The target is a glycoside hydrolase from Desulfonema ishimotonii.

Target sequence: MAREISSQEISPPLPAASAQQSPDTVSDAAASIAPYFRKMGIRLDGTENLRLLQAIAQWMGTPYQWGGCSPYGIDCSCLVKFIYETVYGISLHRTSVTMFENDLTPVPPEELREGDVLSFDTKGSGISHVGIYLKANRFVHASLSRGVMISSLDQSYFKKRFISGGRVVRHPAIRLASLSLGELVIVNP

Starting minibinder sequence: QMSFESMLRFHLSLFSSAFKRWRKEGGGSKNPPDREEFMKLMKARFKNFMEYYKEVEEEEEEQ

Predicted complex (target, then binder):
Amino acid sequence: MAREISSQEISPPLPAASAQQSPDTVSDAAASIAPYFRKMGIRLDGTENLRLLQAIAQWMGTPYQWGGCSPYGIDCSCLVKFIYETVYGISLHRTSVTMFENDLTPVPPEELREGDVLSFDTKGSGISHVGIYLKANRFVHASLSRGVMISSLDQSYFKKRFISGGRVVRHPAIRLASLSLGELVIVNP
Amino acid sequence: QMSFESMLRFHLSLFSSAFKRWRKEGGGSKNPPDREEFMKLMKARFKNFMEYYKEVEEEEEEQ
């Protein structure tokens, strides 16, 4: 009855028959990550968290949407929150301000490391933008005008607006209280 | 080194996969976008990526 009905016919039906071949999905993804980041101006040295790199690549170019949290459009704090949930298994607060106030411990710029959250004042009235540090002063964020992209703390725009690097806090007392119901929660007073 | 076309195909495959993952994690509508909506999303994403990529090329050429 249900015959071969393809609801996929997207853009180019692949050539030749998908005989593109025995794609080893895991191997192909790993083989493509480093060249992909190289094209984005980032050289990888093998120390990076592969799941983070994949998450960054998955979101690159996604348009900005205030309040958005989907591939249709995403805002800066939801990008950070989504990556933290899917890569690190940690639930952060939803907004850049609540994230800064509740989830992070300050980190000096010279001690930034992969995964640290960067906070910026882009409106002149306090924390209004966030991103995730990757390496070499580069970070991923959802830009209002350019969507999800990688930028540098060396760029004058971000240097002038940089407020703080922050590392996600894990307090033993808070963790113990959260685990009473078998769930992990990062709670900030 | 990855060719430009290979980079874009890799990007498309990751977007398709992430979109399916996002829906499985409870993100919004249960149905995927129809073809027109999917192509619109890909165009916007491609435009943003190309603007970023051109900036990277310009920076490397200036130094």

Every structure and outcome here is computed by a model, not measured in an experiment.

## Design 1: position 48

Problem: Binder Asn48, in helix 2, hydrogen-bonds to the backbone of target Gly61 and rests against Gly61 and Arg146. What does Asn48→Asp do?

Solution: Predicted affinity is far lower, and the starting design remains the baseline. The model cannot place the binder reliably. Aspartate's side chain cannot donate a hydrogen bond, a loss that nearby target Arg146 apparently does not offset.

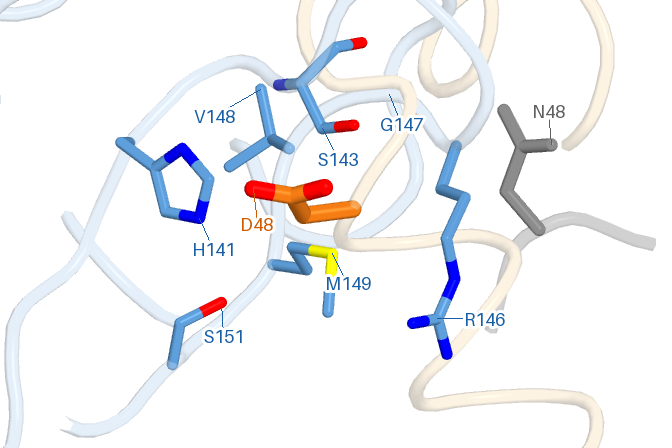
Asn48→Asp overlaid on the baseline pose near target Arg146 and Gly147, with the old side chain gray, the new one orange and target residues blue. In every panel, a dashed line is a polar contact in that particular model; a bond that most other predictions lack is treated as absent in the text.

## Design 2: position 52

Problem: Binder Tyr52, in helix 2, lies against target Met40, Met60, Met149 and Ile150 and hydrogen-bonds to the Met40 backbone. How does Tyr52→Gln fare?

Solution: The edit is computed to be unfavorable and is dropped. No dependable pose emerges. Glutamine probably covers this hydrophobic patch less well than an aromatic ring.

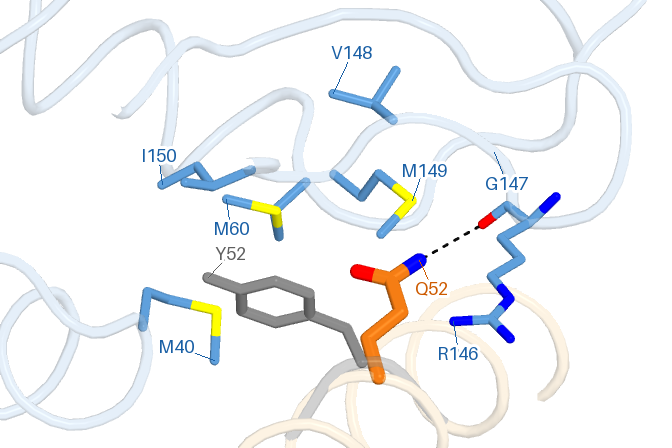
Tyr52→Gln beside target Met40, Met60, Met149 and Ile150.

## Design 3: positions 7 and 41

Problem: Binder Met7, in helix 1, touches target Tyr36 and Lys39, while binder Leu41, in helix 2, touches target Tyr72. What follows from Met7→Trp with Leu41→Val?

Solution: By the model, this design is much less likely to bind, so the baseline stands. Its placement is uncertain. Tryptophan may crowd its site, or valine may fall short of target Tyr72, but the effects cannot be separated.

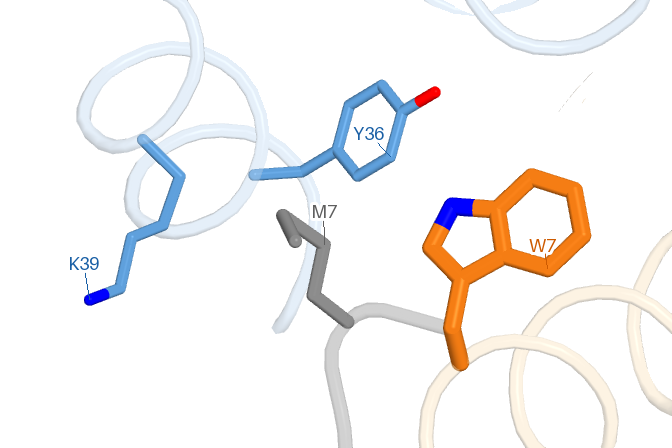
Met7→Trp overlaid on the baseline pose, with target Tyr36 and Lys39.

## Design 4: positions 18 and 44

Problem: Binder Ala18, in helix 1, contacts target Gln58, and binder Ala44, in helix 2, grazes target Gly61 and Pro63. What do Ala18→Leu and Ala44→Glu do together?

Solution: Predicted affinity is higher, and both edits enter the baseline. Leu18 reaches target Trp59 and Pro71 as well as Gln58, and Glu44 settles against target Pro63, although binder His11 loses its hydrogen bond to the target Met60 backbone. The longer side chains plausibly fill space that alanine leaves empty, but neither can be credited alone.

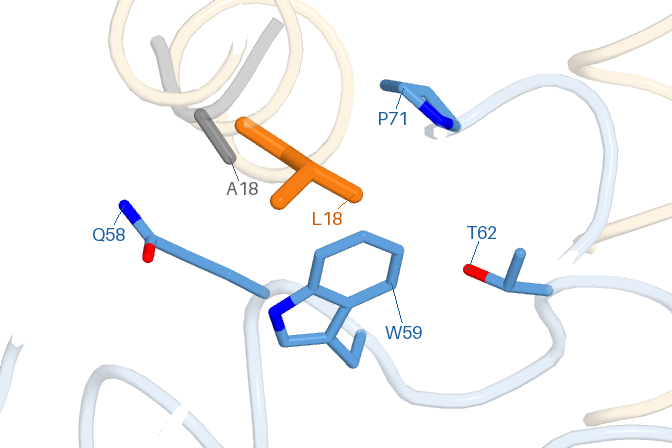
Ala18→Leu among target Gln58, Trp59, Thr62 and Pro71.

## Design 5: position 18

Problem: Binder Leu18 now sits against target Gln58, Trp59 and Pro71. What is the effect of Leu18→Arg?

Solution: The edit is computed to be strongly unfavorable, and leucine stays. The model finds no convincing arrangement of the complex, probably because a long, charged side chain suits the nonpolar tryptophan and proline rings poorly.

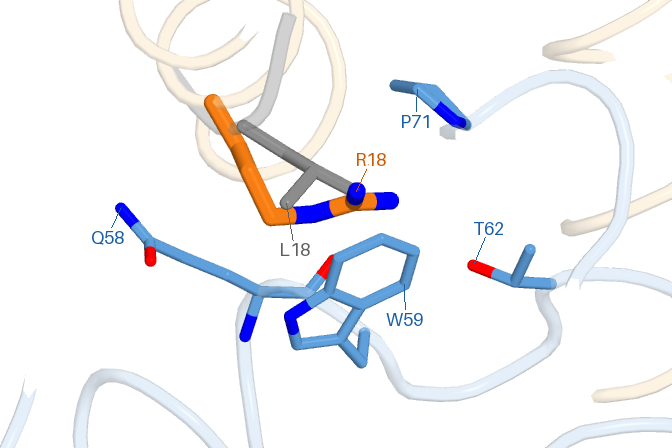
Leu18→Arg superimposed on the baseline pose, with target Gln58, Trp59 and Pro71.

## Design 6: positions 11 and 59

Problem: Binder His11, in helix 1, leans on target Tyr36 and hydrogen-bonds to it. Binder Glu59, in helix 2, has no consistent target contact. How does His11→Asn with Glu59→Pro compare?

Solution: Predicted affinity falls sharply, and neither edit is kept. The pose is unresolved. Asparagine may be too short to reach target Tyr36, and proline may disrupt the end of the helix; either could be responsible.

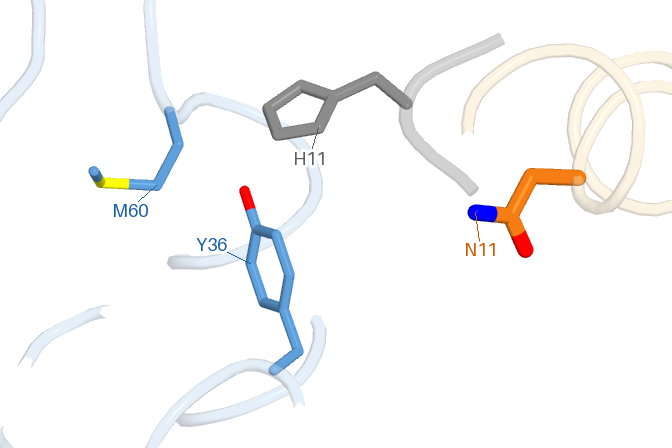
His11→Asn overlaid on the baseline pose, with target Tyr36 and Met60.

## Design 7: position 52

Problem: Binder Tyr52 still covers target Met40, Met60, Met149 and Ile150, with a hydrogen bond to the Met40 backbone. What happens with Tyr52→Trp?

Solution: The model rates this design less likely to bind, so tyrosine remains. Trp52 keeps most of the patch but loses target Met60, and its hydrogen bond goes to the target Ile150 backbone instead. Binder Leu14 and Val56 also lose contact with target Tyr36 and Met40, respectively. Since glutamine also fares worse, the site seems to prefer tyrosine's particular shape and hydroxyl.

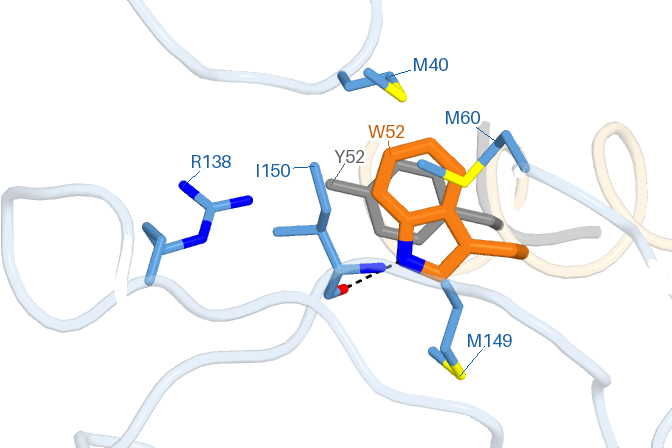
Tyr52→Trp with target Met40, Met60, Met149 and Ile150.

## Design 8: positions 44 and 49

Problem: In helix 2, binder Glu44 touches target Pro63, and binder Phe49 nestles among target Tyr36, Met40 and Met60. What comes of Glu44→Gln with Phe49→Tyr?

Solution: Predicted affinity is lower, leaving the baseline unchanged. Gln44 only skims target Pro63, Tyr49 keeps the same neighbors, and binder Tyr52 loses target Met60. The cost may come from looser packing at position 44 or from a hydroxyl in greasy surroundings.

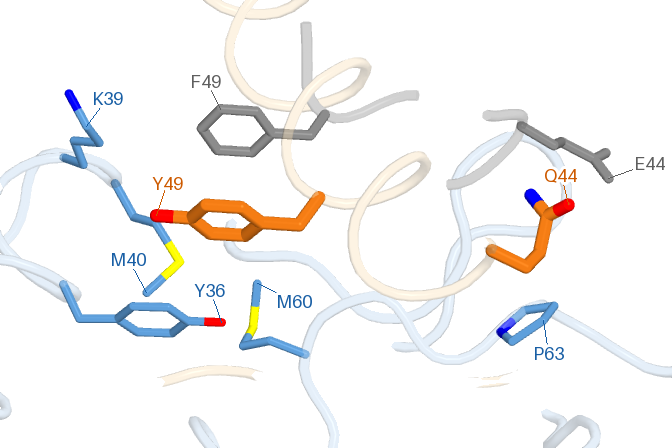
Phe49→Tyr and Glu44→Gln with target Tyr36, Met40, Met60 and Pro63.

## Design 9: positions 11 and 56

Problem: Binder His11 contacts and hydrogen-bonds to target Tyr36, and binder Val56, in helix 2, meets target Met40. What do His11→Leu and Val56→Gln bring?

Solution: The pair is computed to be highly unfavorable and is discarded. Leu11 still touches target Tyr36 but cannot hydrogen-bond to it, while Gln56 merely brushes target Met40 and Arg138. The missing bond, the weakened hydrophobic contact or both may explain the result.

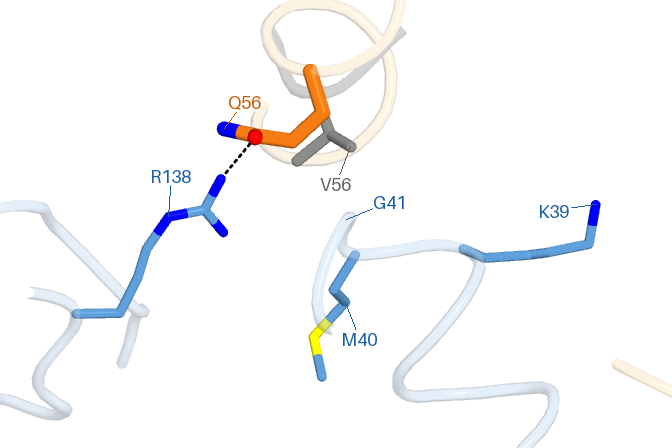
Val56→Gln near target Lys39, Met40, Gly41 and Arg138.

## Design 10: position 48

Problem: Binder Asn48 lies against target Gly61 and hydrogen-bonds to its backbone. How does Asn48→Gln turn out?

Solution: Binding is far less likely, by the model, and asparagine is retained. No trustworthy pose is found. Glutamine offers the same amide one carbon farther out, so this result and the aspartate one suggest that both length and hydrogen-bond donation matter.

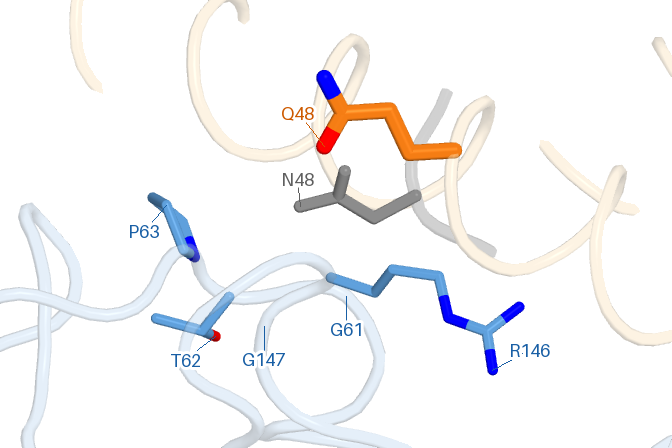
Asn48→Gln superimposed on the baseline pose, with target Gly61, Thr62, Pro63 and Arg146.

## Design 11: positions 45 and 59

Problem: Binder Arg45, in helix 2, rests on target Gly61 and hydrogen-bonds to target Thr62 and the backbone of Ala57, Gln58 and Met60. Binder Glu59 has no regular target partner. What results from Arg45→Ser with Glu59→Leu?

Solution: Predicted affinity is much lower, and the baseline holds. The model cannot settle where the binder sits. Losing arginine's hydrogen bonds is the likelier cause, though this pair alone cannot establish that.

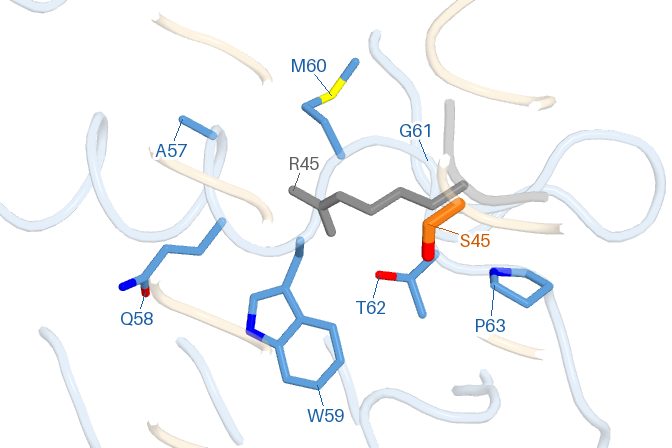
Arg45→Ser overlaid on the baseline pose, along target Ala57 through Pro63.

## Design 12: position 21

Problem: Binder Arg21, in helix 1, hydrogen-bonds to target Gln58 and touches target Phe82 and Thr86. What does Arg21→Lys do?

Solution: The edit is computed to be favorable and joins the baseline. Lys21 only grazes target Thr86. Binder Trp22 loses its hydrogen bond to the target Cys69 backbone, and binder Glu25 leaves target Phe82 and Thr86. Meanwhile, binder Met7 and Tyr53 gain contact with target Met40, and binder His11 with target Met60. Releasing one edge may let the center seat better, though the local contacts alone do not explain the gain.

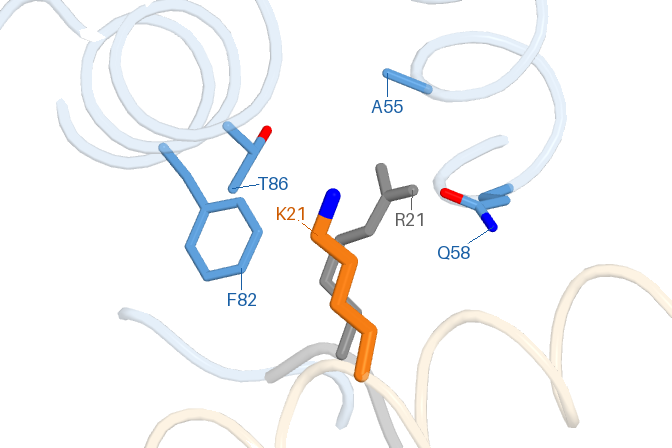
Arg21→Lys near target Gln58, Phe82 and Thr86.

## Design 13: position 45

Problem: Binder Arg45 now hydrogen-bonds to target Thr62 and the backbone of Gln58 and Met60, still resting on Gly61. What does Arg45→Ser do by itself?

Solution: Predicted affinity drops steeply, so arginine stays. The binder shifts, and Ser45 scarcely reaches target Met60, Gly61 and Thr62. This edit suffices for a large loss without Glu59→Leu, probably because serine is too short to replace arginine's hydrogen-bond network.

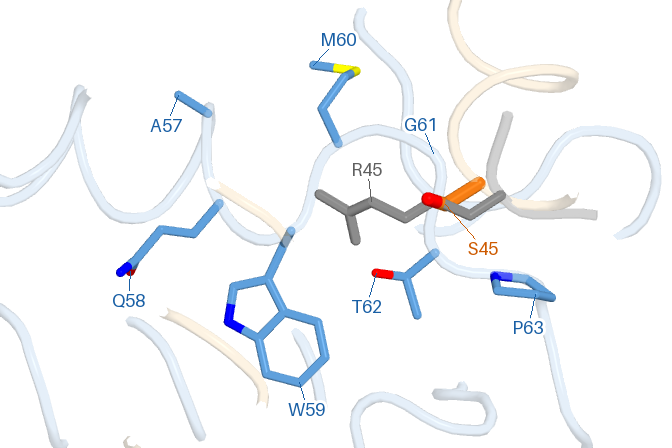
Arg45→Ser beside target Gln58, Met60, Gly61 and Thr62.

## Design 14: positions 10 and 49

Problem: Binder Phe10, in helix 1, covers target Ser32, Ile33 and Tyr36, while binder Phe49 contacts target Tyr36 and Met40. How does Phe10→Trp with Phe49→Gln fare?

Solution: The model finds this design much less likely to bind, and both edits are dropped. The pose moves. Trp10 keeps the same partners, but Gln49 turns to target Met149 and hydrogen-bonds to the backbone of target Arg146 and Val148. Binder His11 gains hydrogen bonds to the target backbone, while binder Met2 and Met7 lose target Tyr36 and Met40, respectively. New polar contacts apparently fail to repay the lost packing, though either edit could drive the change.

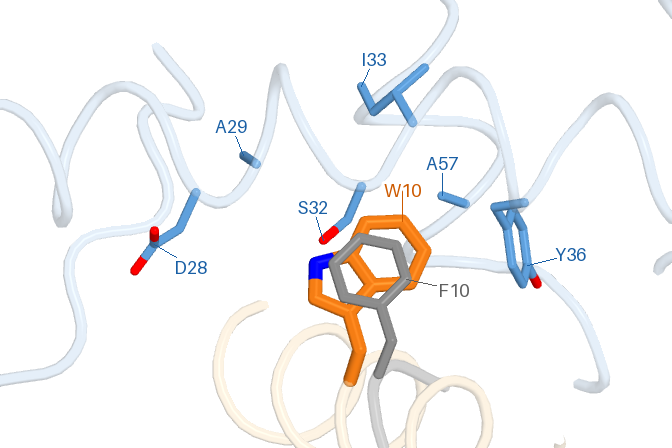
Phe10→Trp with target Ser32, Ile33 and Tyr36.

## Design 15: position 14

Problem: Binder Leu14, in helix 1, sits against target Ala57 and Gln58. What is the effect of Leu14→Met?

Solution: Predicted affinity rises, making this design the baseline. Met14 touches the same residues, so the contacts do not explain the difference. Its flexible, unbranched side chain may follow the surface more closely.

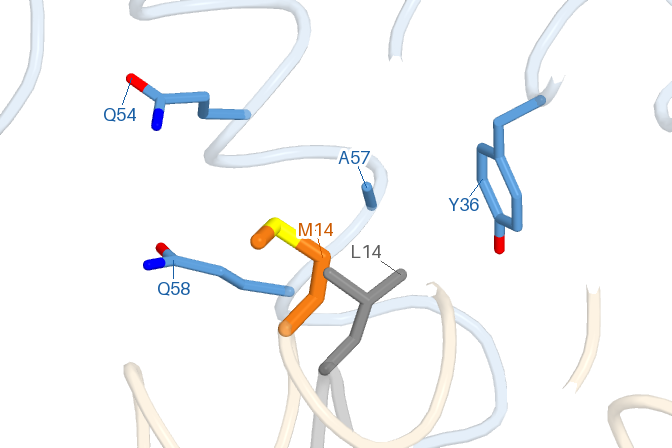
Leu14→Met among target Tyr36, Gln54, Ala57 and Gln58.

## Design 16: position 7

Problem: Binder Met7 now contacts target Tyr36, Lys39 and Met40. What happens with Met7→Phe?

Solution: The edit is computed to be very unfavorable, and methionine remains. Phe7 hardly meets target Tyr36, and the binder shifts. It gains contacts with target Ala57, Cys69 and Pro71, but binder Met2 loses target Pro35 and its hydrogen bond to Lys39, and binder His11 loses target Met60. A rigid ring seems to fit poorly here, consistent with the design containing Met7→Trp.

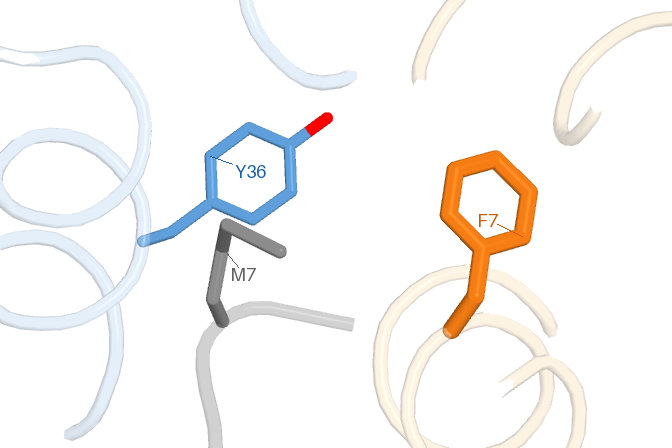
Met7→Phe beside target Tyr36, with the baseline binder overlaid on the new pose.

## The resulting binder

The best design overall is design 15, which carries Leu14→Met, Ala18→Leu, Arg21→Lys and Ala44→Glu. Its predicted affinity is far higher than that of the starting design, and its interface is modelled with confidence.

Final sequence: QMSFESMLRFHLSMFSSLFKKWRKEGGGSKNPPDREEFMKLMKERFKNFMEYYKEVEEEEEEQ

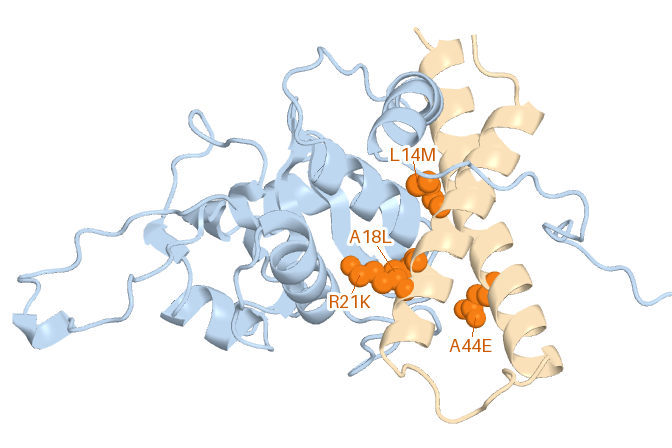
The final complex, with the target pale blue, the binder pale orange and side chains that differ from the start as orange spheres.

The predictions favor hydrophobic coverage of target Tyr36, Met40 and Met60, supplied by the binder's flexible Met7, aromatic Phe10, Phe49 and Tyr52, and compact Val56. They also favor binder Met14 against target Ala57 and Gln58, and nonpolar Leu18 against target Trp59 and Pro71, together with Glu44 reaching target Pro63. At binder position 21, lysine is preferred to arginine. Binder Phe19, Trp22 and Leu41 cover target Pro71 and Tyr72, though none is tested alone.

The favored polar contacts look exacting: binder His11 bonds to target Tyr36, the long Arg45 to target Thr62 and the nearby backbone, and the short amide of Asn48 to the target Gly61 backbone. The predictions argue against serine at binder position 45, a longer or acidic side chain at 48, aromatic rings at 7, arginine at 18, and glutamine or tryptophan at 52.